Interviewer: The target is competence protein ComK from Bacillaceae: MRERENPITMNTMAIYPAYHERYQSVILNQTGDHVFSKRSVKDLLDDVCMRNGASYDGRVKAVKHVLPYFRKTPVIISEDPYILAFPTMSPQHYECTWLFCSHIENFTHSNGKTFVHFKNGSMLEVSCSVRVLRTQMERASATLTYFSSYDADLPPSIEKMPGPAIYSSMLPFNPEDPPPIQI

The starting binder is this nanobody: QVQLQESGGGLVQAGGSLRLSCAASGRTDSLVAMGWFRQAPGKEREFVAAVRLRIGFFYYADSVKGRFTISRDNAKNTVFLQMNSLKPEDTAVYYCAGADEINSISVEEEYDYWGKGTQVTVSS

Predicted starting complex, target first:
């Protein structure tokens, strides 16, 4: 198994706890590789967040300050390039998986199980419902829109966001009822 | 020590379907991944599809995406390969593989256990 100095990249699709004697977390890449790390999921997220200008806790606090996402708060890890992630449940939960929005194609439910379909054609079973995943995807998109529109250095137009793939990779329960931030 | 047994191979016409099964036996409690590889005559063995058993992660080669589906049953020791829209190029011996510890589930050298293979022949 290999450990990288900065294992969270544009290739990262998911991060989850390893529950291993030597490793605390697993990073799932779109290449099909898994990277095992001795660092916790939170430590990996915090490191990449700090490399991009603010701690994990600071980013979560900022979202909670301006949006009503007090549980399972989405996080913008990087703005250039955009790296946007959300947890499937409480980040302290042993089954919590962090999903990276740019890689998500859609969500399905089959035989009592919930699956995340990634754009590379791979699929990950998760312990939360499709409803939770759709809500988290909408929350992540709204978070990105809020902070992009608030940034004085960026145009206020939603069409200039990297995010048509984020919005289009996710269908709400009713496709005639799109997220309020969708233009 | 883990033993893998493939079944479900055979002859099918192009556009048809087959379902392969792989049953694992022996000391299977250490298995973390199972997958399918194939080898056509005169070619190197290539990755087809794999699943990480404990977290339910399913990964496919580009050549089979949308046509093949890897799955597992509630028993932790059996995986399946549903092969739809079969082409003559899919003709190969299909091998089941298993691993106790693996980083890259598409890399055959990382797999510890191998079945004997089952022939799939797709006629024009």
């Amino acid at each position: 198994m290999r450990e990288r100095e900065n294992p969270i990249t544009m290739n990262t699709m998911a991060i989850y706890p390893a529950y291993h004697e030597r490793y605390q977390s697993v990073i799932l890449n779109q290449t099909g590789d898994h990277v095992f790390s001795k660092r916790s999921v939170k430590d990996l997220l915090d490191d990449v967040c700090m490399r991009n200008g603010a701690s994990y806790d600071g980013r979560v606090k900022a979202v909670k300050h301006v949006l009503p996402y007090f549980r399972k708060t989405p996080v913008i890890i990087s703005e250039d390039p955009y790296i946007l992630a959300f947890p499937t449940m409480s980040p302290q939960h042993y089954e919590c998986t962090w999903l990276f929005c740019s890689h998500i194609e859609n969500f399905t439910h089959s035989n009592g199980k919930t699956f995340v379909h990634f754009k590379n054609g791979s699929m990950l079973e998760v312990s939360c419902s499709v409803r939770v995943l759709r809500t988290q995807m909408e929350r992540a998109s709204a978070t990105l829109t809020y902070f992009s529109s608030y940034d004085a250095d960026l145009p206020p137009s939603i069409e200039k966001m990297p995010g048509p793939a984020i919005y289009s990779s996710m269908l709400p329960f009713n496709p005639e009822d799109p997220p309020p931030i969708q233009i | 020590q883990v033993q893998l047994q493939e079944s479900g191979g055979g002859l099918v016409q192009a556009g048809g379907s087959l379902r392969l099964s792989c049953a694992a036996s022996g000391r299977t409690d250490s298995l973390v991944a199972m997958g399918w590889f194939r080898q056509a005559p005169g070619k190197e063995r290539e990755f087809v599809a794999a699943v990480r058993l404990r977290i339910g992660f399913f990964y496919y080669a580009d050549s089979v995406k949308g046509r093949f589906t890897i799955s597992r049953d509630n028993a932790k020791n059996t995986v399946f390969l549903q092969m739809n829209s079969l082409k003559p190029e899919d003709t190969a011996v299909y091998y089941c593989a298993g691993a106790d510890e693996i980083n890259s589930i598409s890399v055959e050298e990382e797999y510890d256990y191998w079945g004997k293979g089952t022939q799939v022949t797709v006629s024009s």

With each chain numbered sequentially, how does it sit?

Designer: Every structure and binding effect here is computed, not measured. CDR2 lies along a target strand, binder Gly56 and Phe58 making backbone hydrogen bonds with target Glu125 and Met123. CDR3 meets target Asp33 and His34, and framework Arg72 forms a salt bridge with target Glu125.

Interviewer: Take R52S/N103R. Binder Arg52 in CDR2 hydrogen-bonds to target His34, and Asn103 in CDR3 pairs with that histidine's backbone. Predicted gain, loss or no change?

Designer: A gain, making this the current lead. Ser52 only grazes His34, Arg103 keeps the backbone bond, and binder Ile105 gains one with target Gly32. CDR3 may settle closer, though neither substitution can be credited alone.

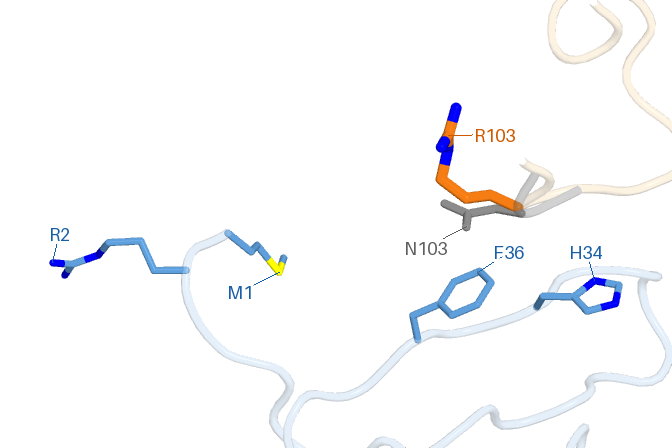
N103R beside target His34 and Phe36, with the old side chain gray, the new one orange and target residues blue. The close-ups each come from a single predicted structure, whose polar contacts are dashed; some don't hold up in repeat predictions, and the text doesn't count them.

Interviewer: Binder Phe58 rests against target Phe115 and Met123. Weaker or stronger with F58Q?

Designer: Much weaker, by prediction. Glutamine keeps Met123 but loses Phe115, and binder Gly56 and Arg72 both release target Glu125. A polar side chain probably steadies this strand pairing poorly.

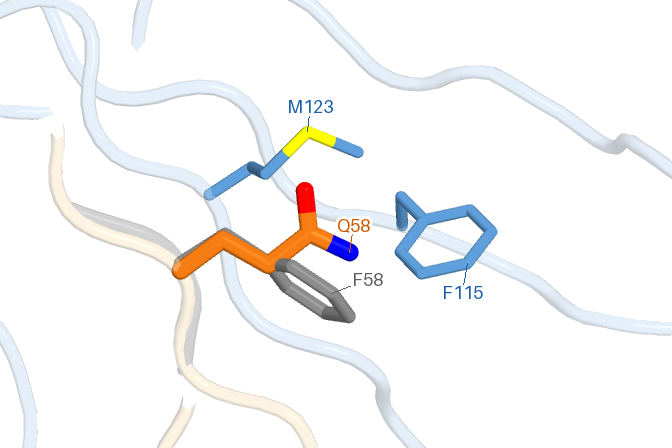
F58Q with target Phe115 and Met123.

Interviewer: F58S replaces the same ring. Is predicted affinity enhanced over the current lead?

Designer: No, greatly diminished, and the binder cannot be placed reliably. Serine is presumably too small and polar to cover that greasy surface.

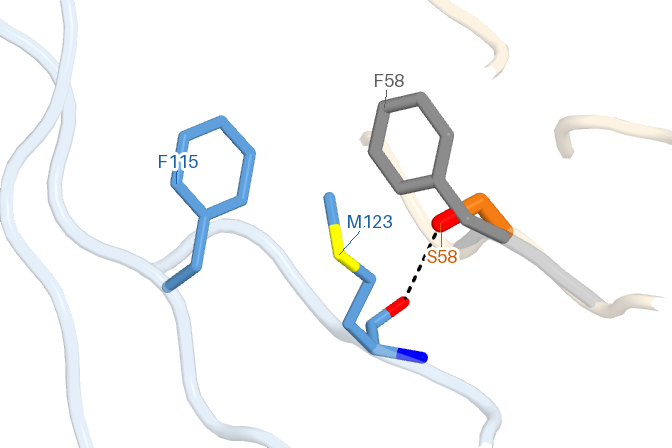
F58S with target Phe115 and Met123.

Interviewer: Binder Tyr59 lies against target Thr31 and Gly32, hydrogen-bonding to the Thr31 backbone. What does Y59M do to modelled binding?

Designer: It weakens it sharply. Methionine touches target Gly32 and Ser122 but cannot supply that bond, and binder Ile105 leaves Gly32. The tyrosine seems to secure this loop for CDR3 too.

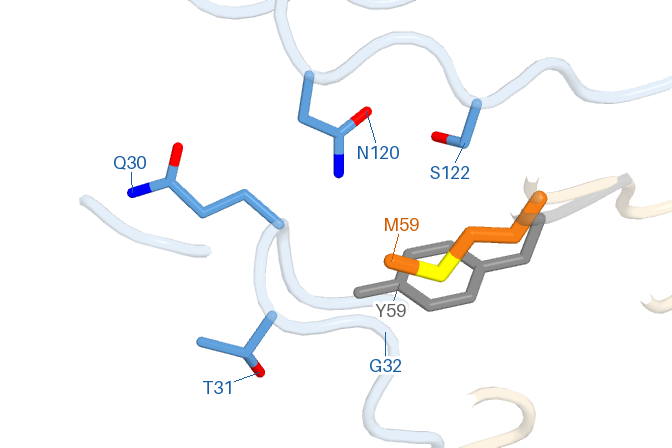
Y59M with target Thr31, Gly32 and Ser122.

Interviewer: Y59M/S104N also changes binder Ser104, which hydrogen-bonds to target Asp33. Is this predicted to bind worse than the current lead?

Designer: Yes, worse, though less so than Y59M alone. Asn104 keeps the Asp33 bond and adds one to the Thr31 backbone, perhaps partly standing in for tyrosine. Binder Ile105 still loses Gly32.

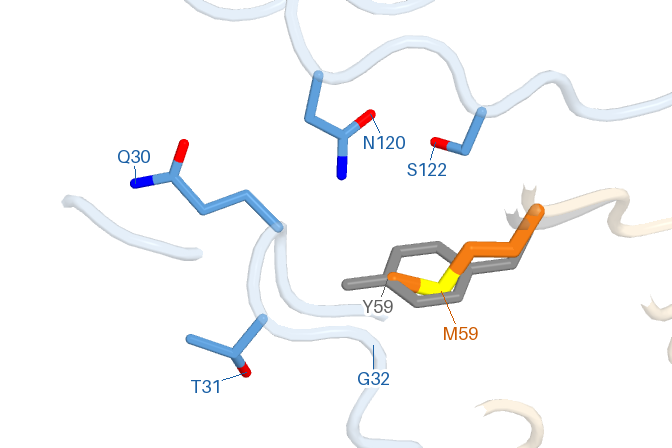
Y59M in the double variant, with target Thr31, Gly32 and Ser122.

Interviewer: Now F57Q/E108K. Binder Phe57 nestles among target Met13, Leu28, His34, Ser122 and Leu124, while Glu108 in CDR3 has no lasting partner. Gain, loss or no change?

Designer: A large predicted loss, with no dependable placement. Putting an amide in that largely hydrophobic patch is the likelier cause, but the charge reversal may contribute.

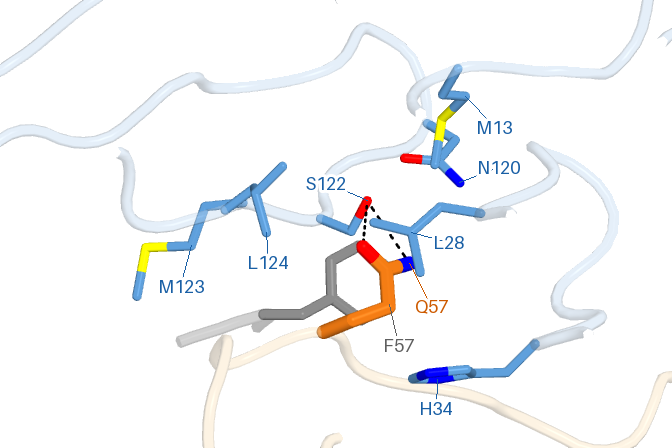
F57Q with target Met13, Leu28, His34 and Leu124.

Interviewer: Binder Glu101 in CDR3 also lacks a consistent contact. Weaker or stronger with E101F?

Designer: Stronger in the prediction, so it is carried forward. The new ring meets target Phe36, probably extending the interface over an aromatic surface that suits glutamate poorly.

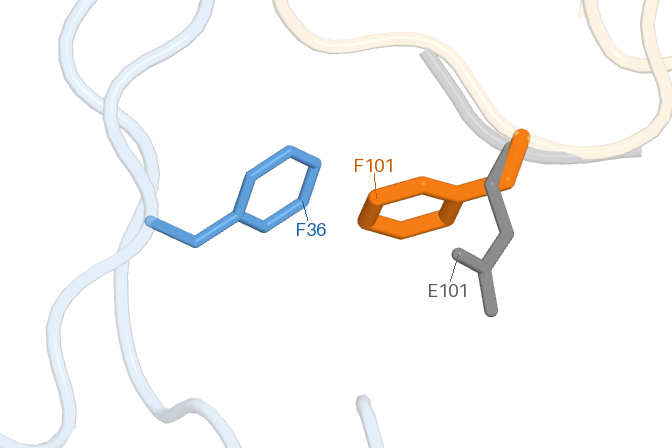
E101F with target Phe36.

Interviewer: Consider F58M/R103I. Binder Phe58 covers target Phe115 and Met123. In the current lead, Arg103 hydrogen-bonds to target Tyr23 and His34 and leans on Phe36. Is predicted affinity enhanced?

Designer: No, heavily diminished. Met58 preserves the ring's contacts, but Ile103 retains only the His34 backbone pairing, and binder Arg54 gains a bond to target Tyr19's backbone. Losing arginine's reach may matter, though either substitution could be responsible.

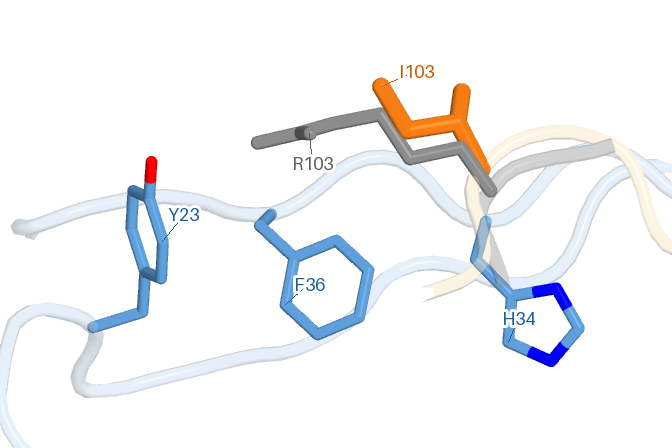
R103I with target Tyr23, His34 and Phe36.

Interviewer: F57D changes the binder ring sitting among target Met13, Leu28 and Leu124. What does that do to computed binding?

Designer: It weakens it severely, leaving no trustworthy arrangement of the complex. Burying a carboxylate among those hydrophobic side chains is likely costly.

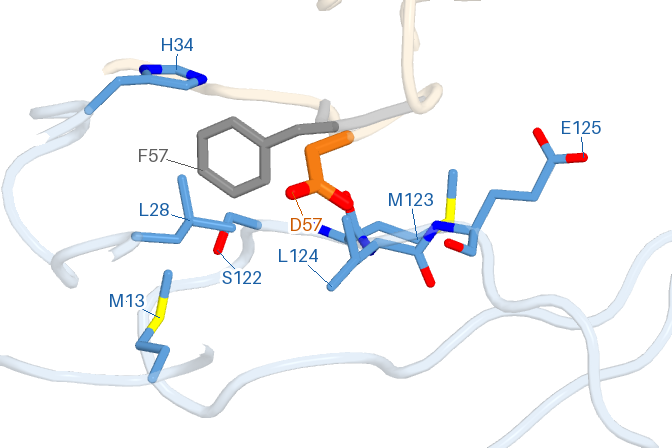
F57D laid onto the earlier design's position, with target Met13, Leu28, His34 and Leu124.

Interviewer: In the current lead, binder Ser52 hydrogen-bonds to target His34. Is the binder predicted to be worse after S52N?

Designer: No, it is expected to bind better, and becomes the current lead. Asparagine makes the same bond. Its amide might offer better geometry, but the contacts don't explain the gain.

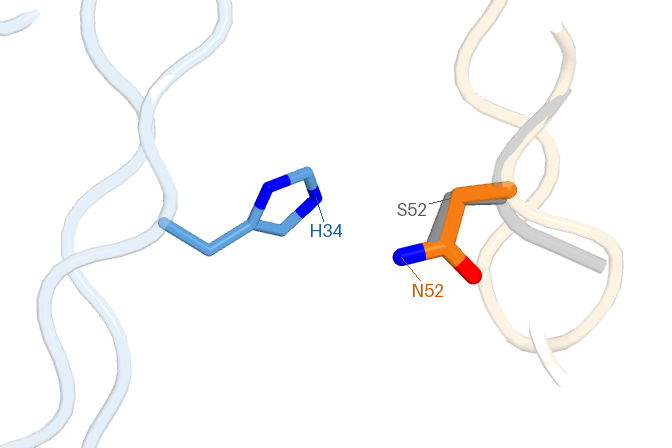
S52N with target His34.

Interviewer: F101I/R103Y changes both binder residues touching target Phe36, including the arginine bonded to Tyr23 and His34. Predicted gain, loss or no change?

Designer: A loss. Ile101 finds no stable contact. Tyr103 keeps Phe36 and the His34 backbone pairing but drops the other hydrogen bonds. Either change could account for it.

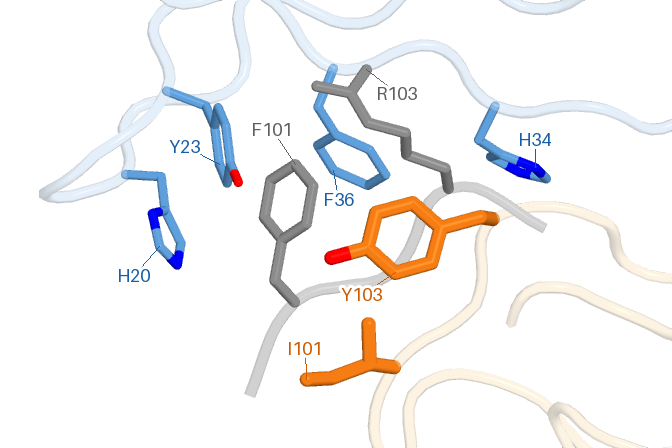
F101I/R103Y with target Tyr23, His34 and Phe36.

Interviewer: Binder Gly56 and Phe58 pair with the backbone of target Glu125 and Met123. Weaker or stronger with G56Y/F58R?

Designer: Far weaker, the prediction says, and where the binder sits becomes uncertain. Tyrosine may crowd the strand pairing, and arginine brings charge to a hydrophobic spot, but their effects can't be separated.

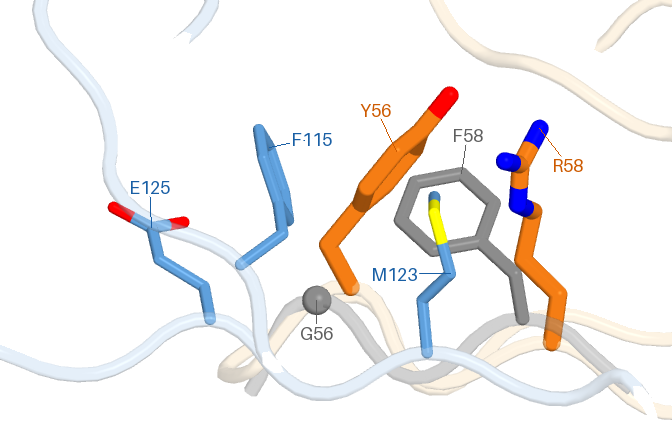
G56Y/F58R with target Phe115, Met123 and Glu125.

Interviewer: Binder Phe58 now rests on target Met123 without steadily reaching Phe115. Does F58L enhance modelled affinity?

Designer: No, it diminishes it, though leucine keeps both the backbone bond and the side-chain contact with Met123. The contacts offer no explanation; a flat ring may simply cover the surface better.

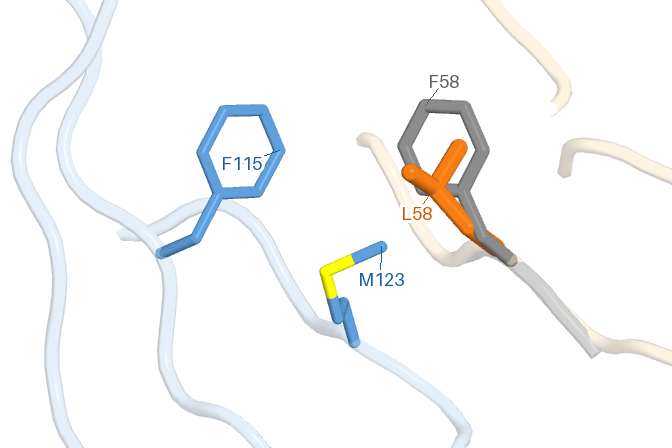
F58L with target Phe115 and Met123.

Interviewer: Next, F57L/I105M. Binder Phe57 fills the patch around target Leu28, while Ile105 touches target Gly32 and His34. What happens to predicted binding?

Designer: It weakens greatly. Leu57 holds Leu28 and Leu124 but loses Met13, His34 and Ser122, while binder Ile55 picks up Leu28. Met105 keeps its Gly32 backbone bond but no longer nestles against that residue. An underfilled patch is plausible, although I105M may share the blame.

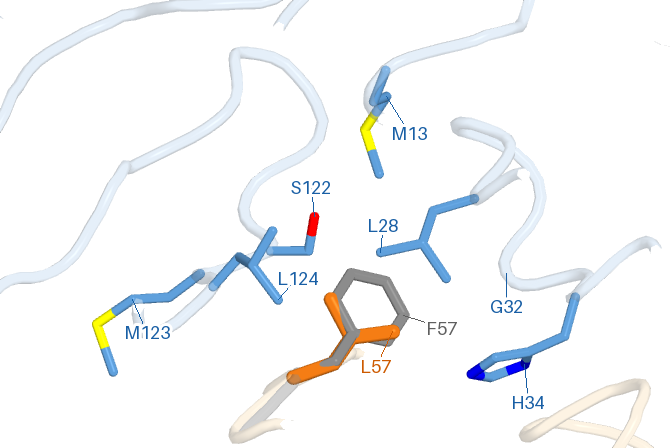
F57L with target Met13, Leu28, His34, Ser122 and Leu124.

Interviewer: Binder Ile55 in CDR2 contacts target Tyr16 and Leu124. Is I55M predicted to bind worse than the current lead?

Designer: Yes, worse. Methionine keeps Tyr16 but loses Leu124, suggesting that the branched isoleucine bridges them better.

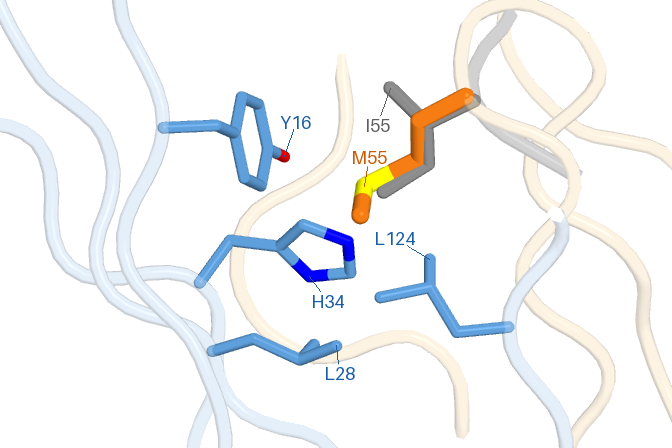
I55M with target Tyr16 and Leu124.

Interviewer: I55G removes that side chain from between Tyr16 and Leu124. Gain, loss or no change?

Designer: A large computed loss. Glycine only brushes target Leu124 and Glu125. Binder Phe101 gains target Tyr23, but Lys65 loosens on target Asn120 and Arg103 loses a bond to His34. Lost hydrophobic bulk and a floppier loop are likely reasons.

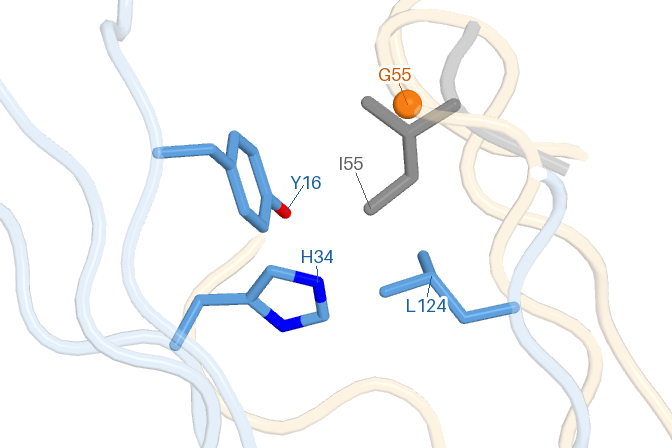
I55G with target Tyr16, His34 and Leu124.

Interviewer: Which design comes out best overall?

Designer: The one carrying R52N/E101F/N103R, predicted to bind far better than the start, with a confidently modelled interface: QVQLQESGGGLVQAGGSLRLSCAASGRTDSLVAMGWFRQAPGKEREFVAAVNLRIGFFYYADSVKGRFTISRDNAKNTVFLQMNSLKPEDTAVYYCAGADFIRSISVEEEYDYWGKGTQVTVSS

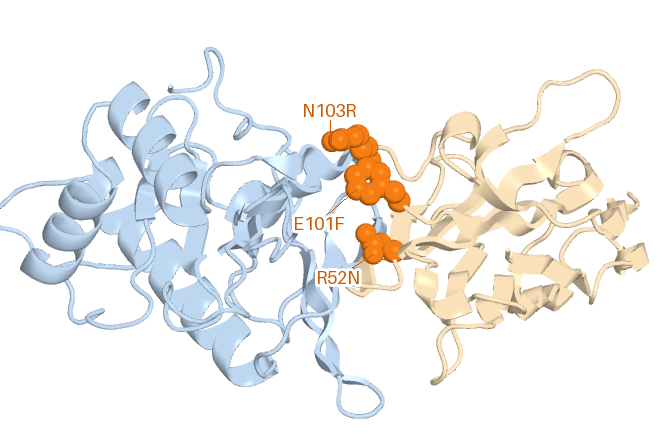
The final complex, target pale blue and binder pale orange, with side chains that differ from the start as orange spheres.

Interviewer: So what does this target want from a binder?

Designer: The predictions favor a hydrophobic CDR2 paired with the target's Met123 to Glu125 backbone. That means branched Ile55 between target Tyr16 and Leu124, Phe57 filling the Met13, Leu28 and Leu124 patch, Phe58 over Met123, and Tyr59 bonded to Thr31.

Around target His34, they favor a modest polar side chain, asparagine, at binder position 52, and an aromatic at 101 against target Phe36. Arg103 reaching target Tyr23, Ile105 against target Gly32 and Gly56 in the strand pairing look worth keeping, though none is changed in isolation.

They disfavor polar or charged residues at binder positions 57 and 58, and losing the side chain at 55. Even hydrophobic replacements at 55, 58 and 59 lower predicted binding, so shape and hydrogen bonding appear to matter alongside greasiness.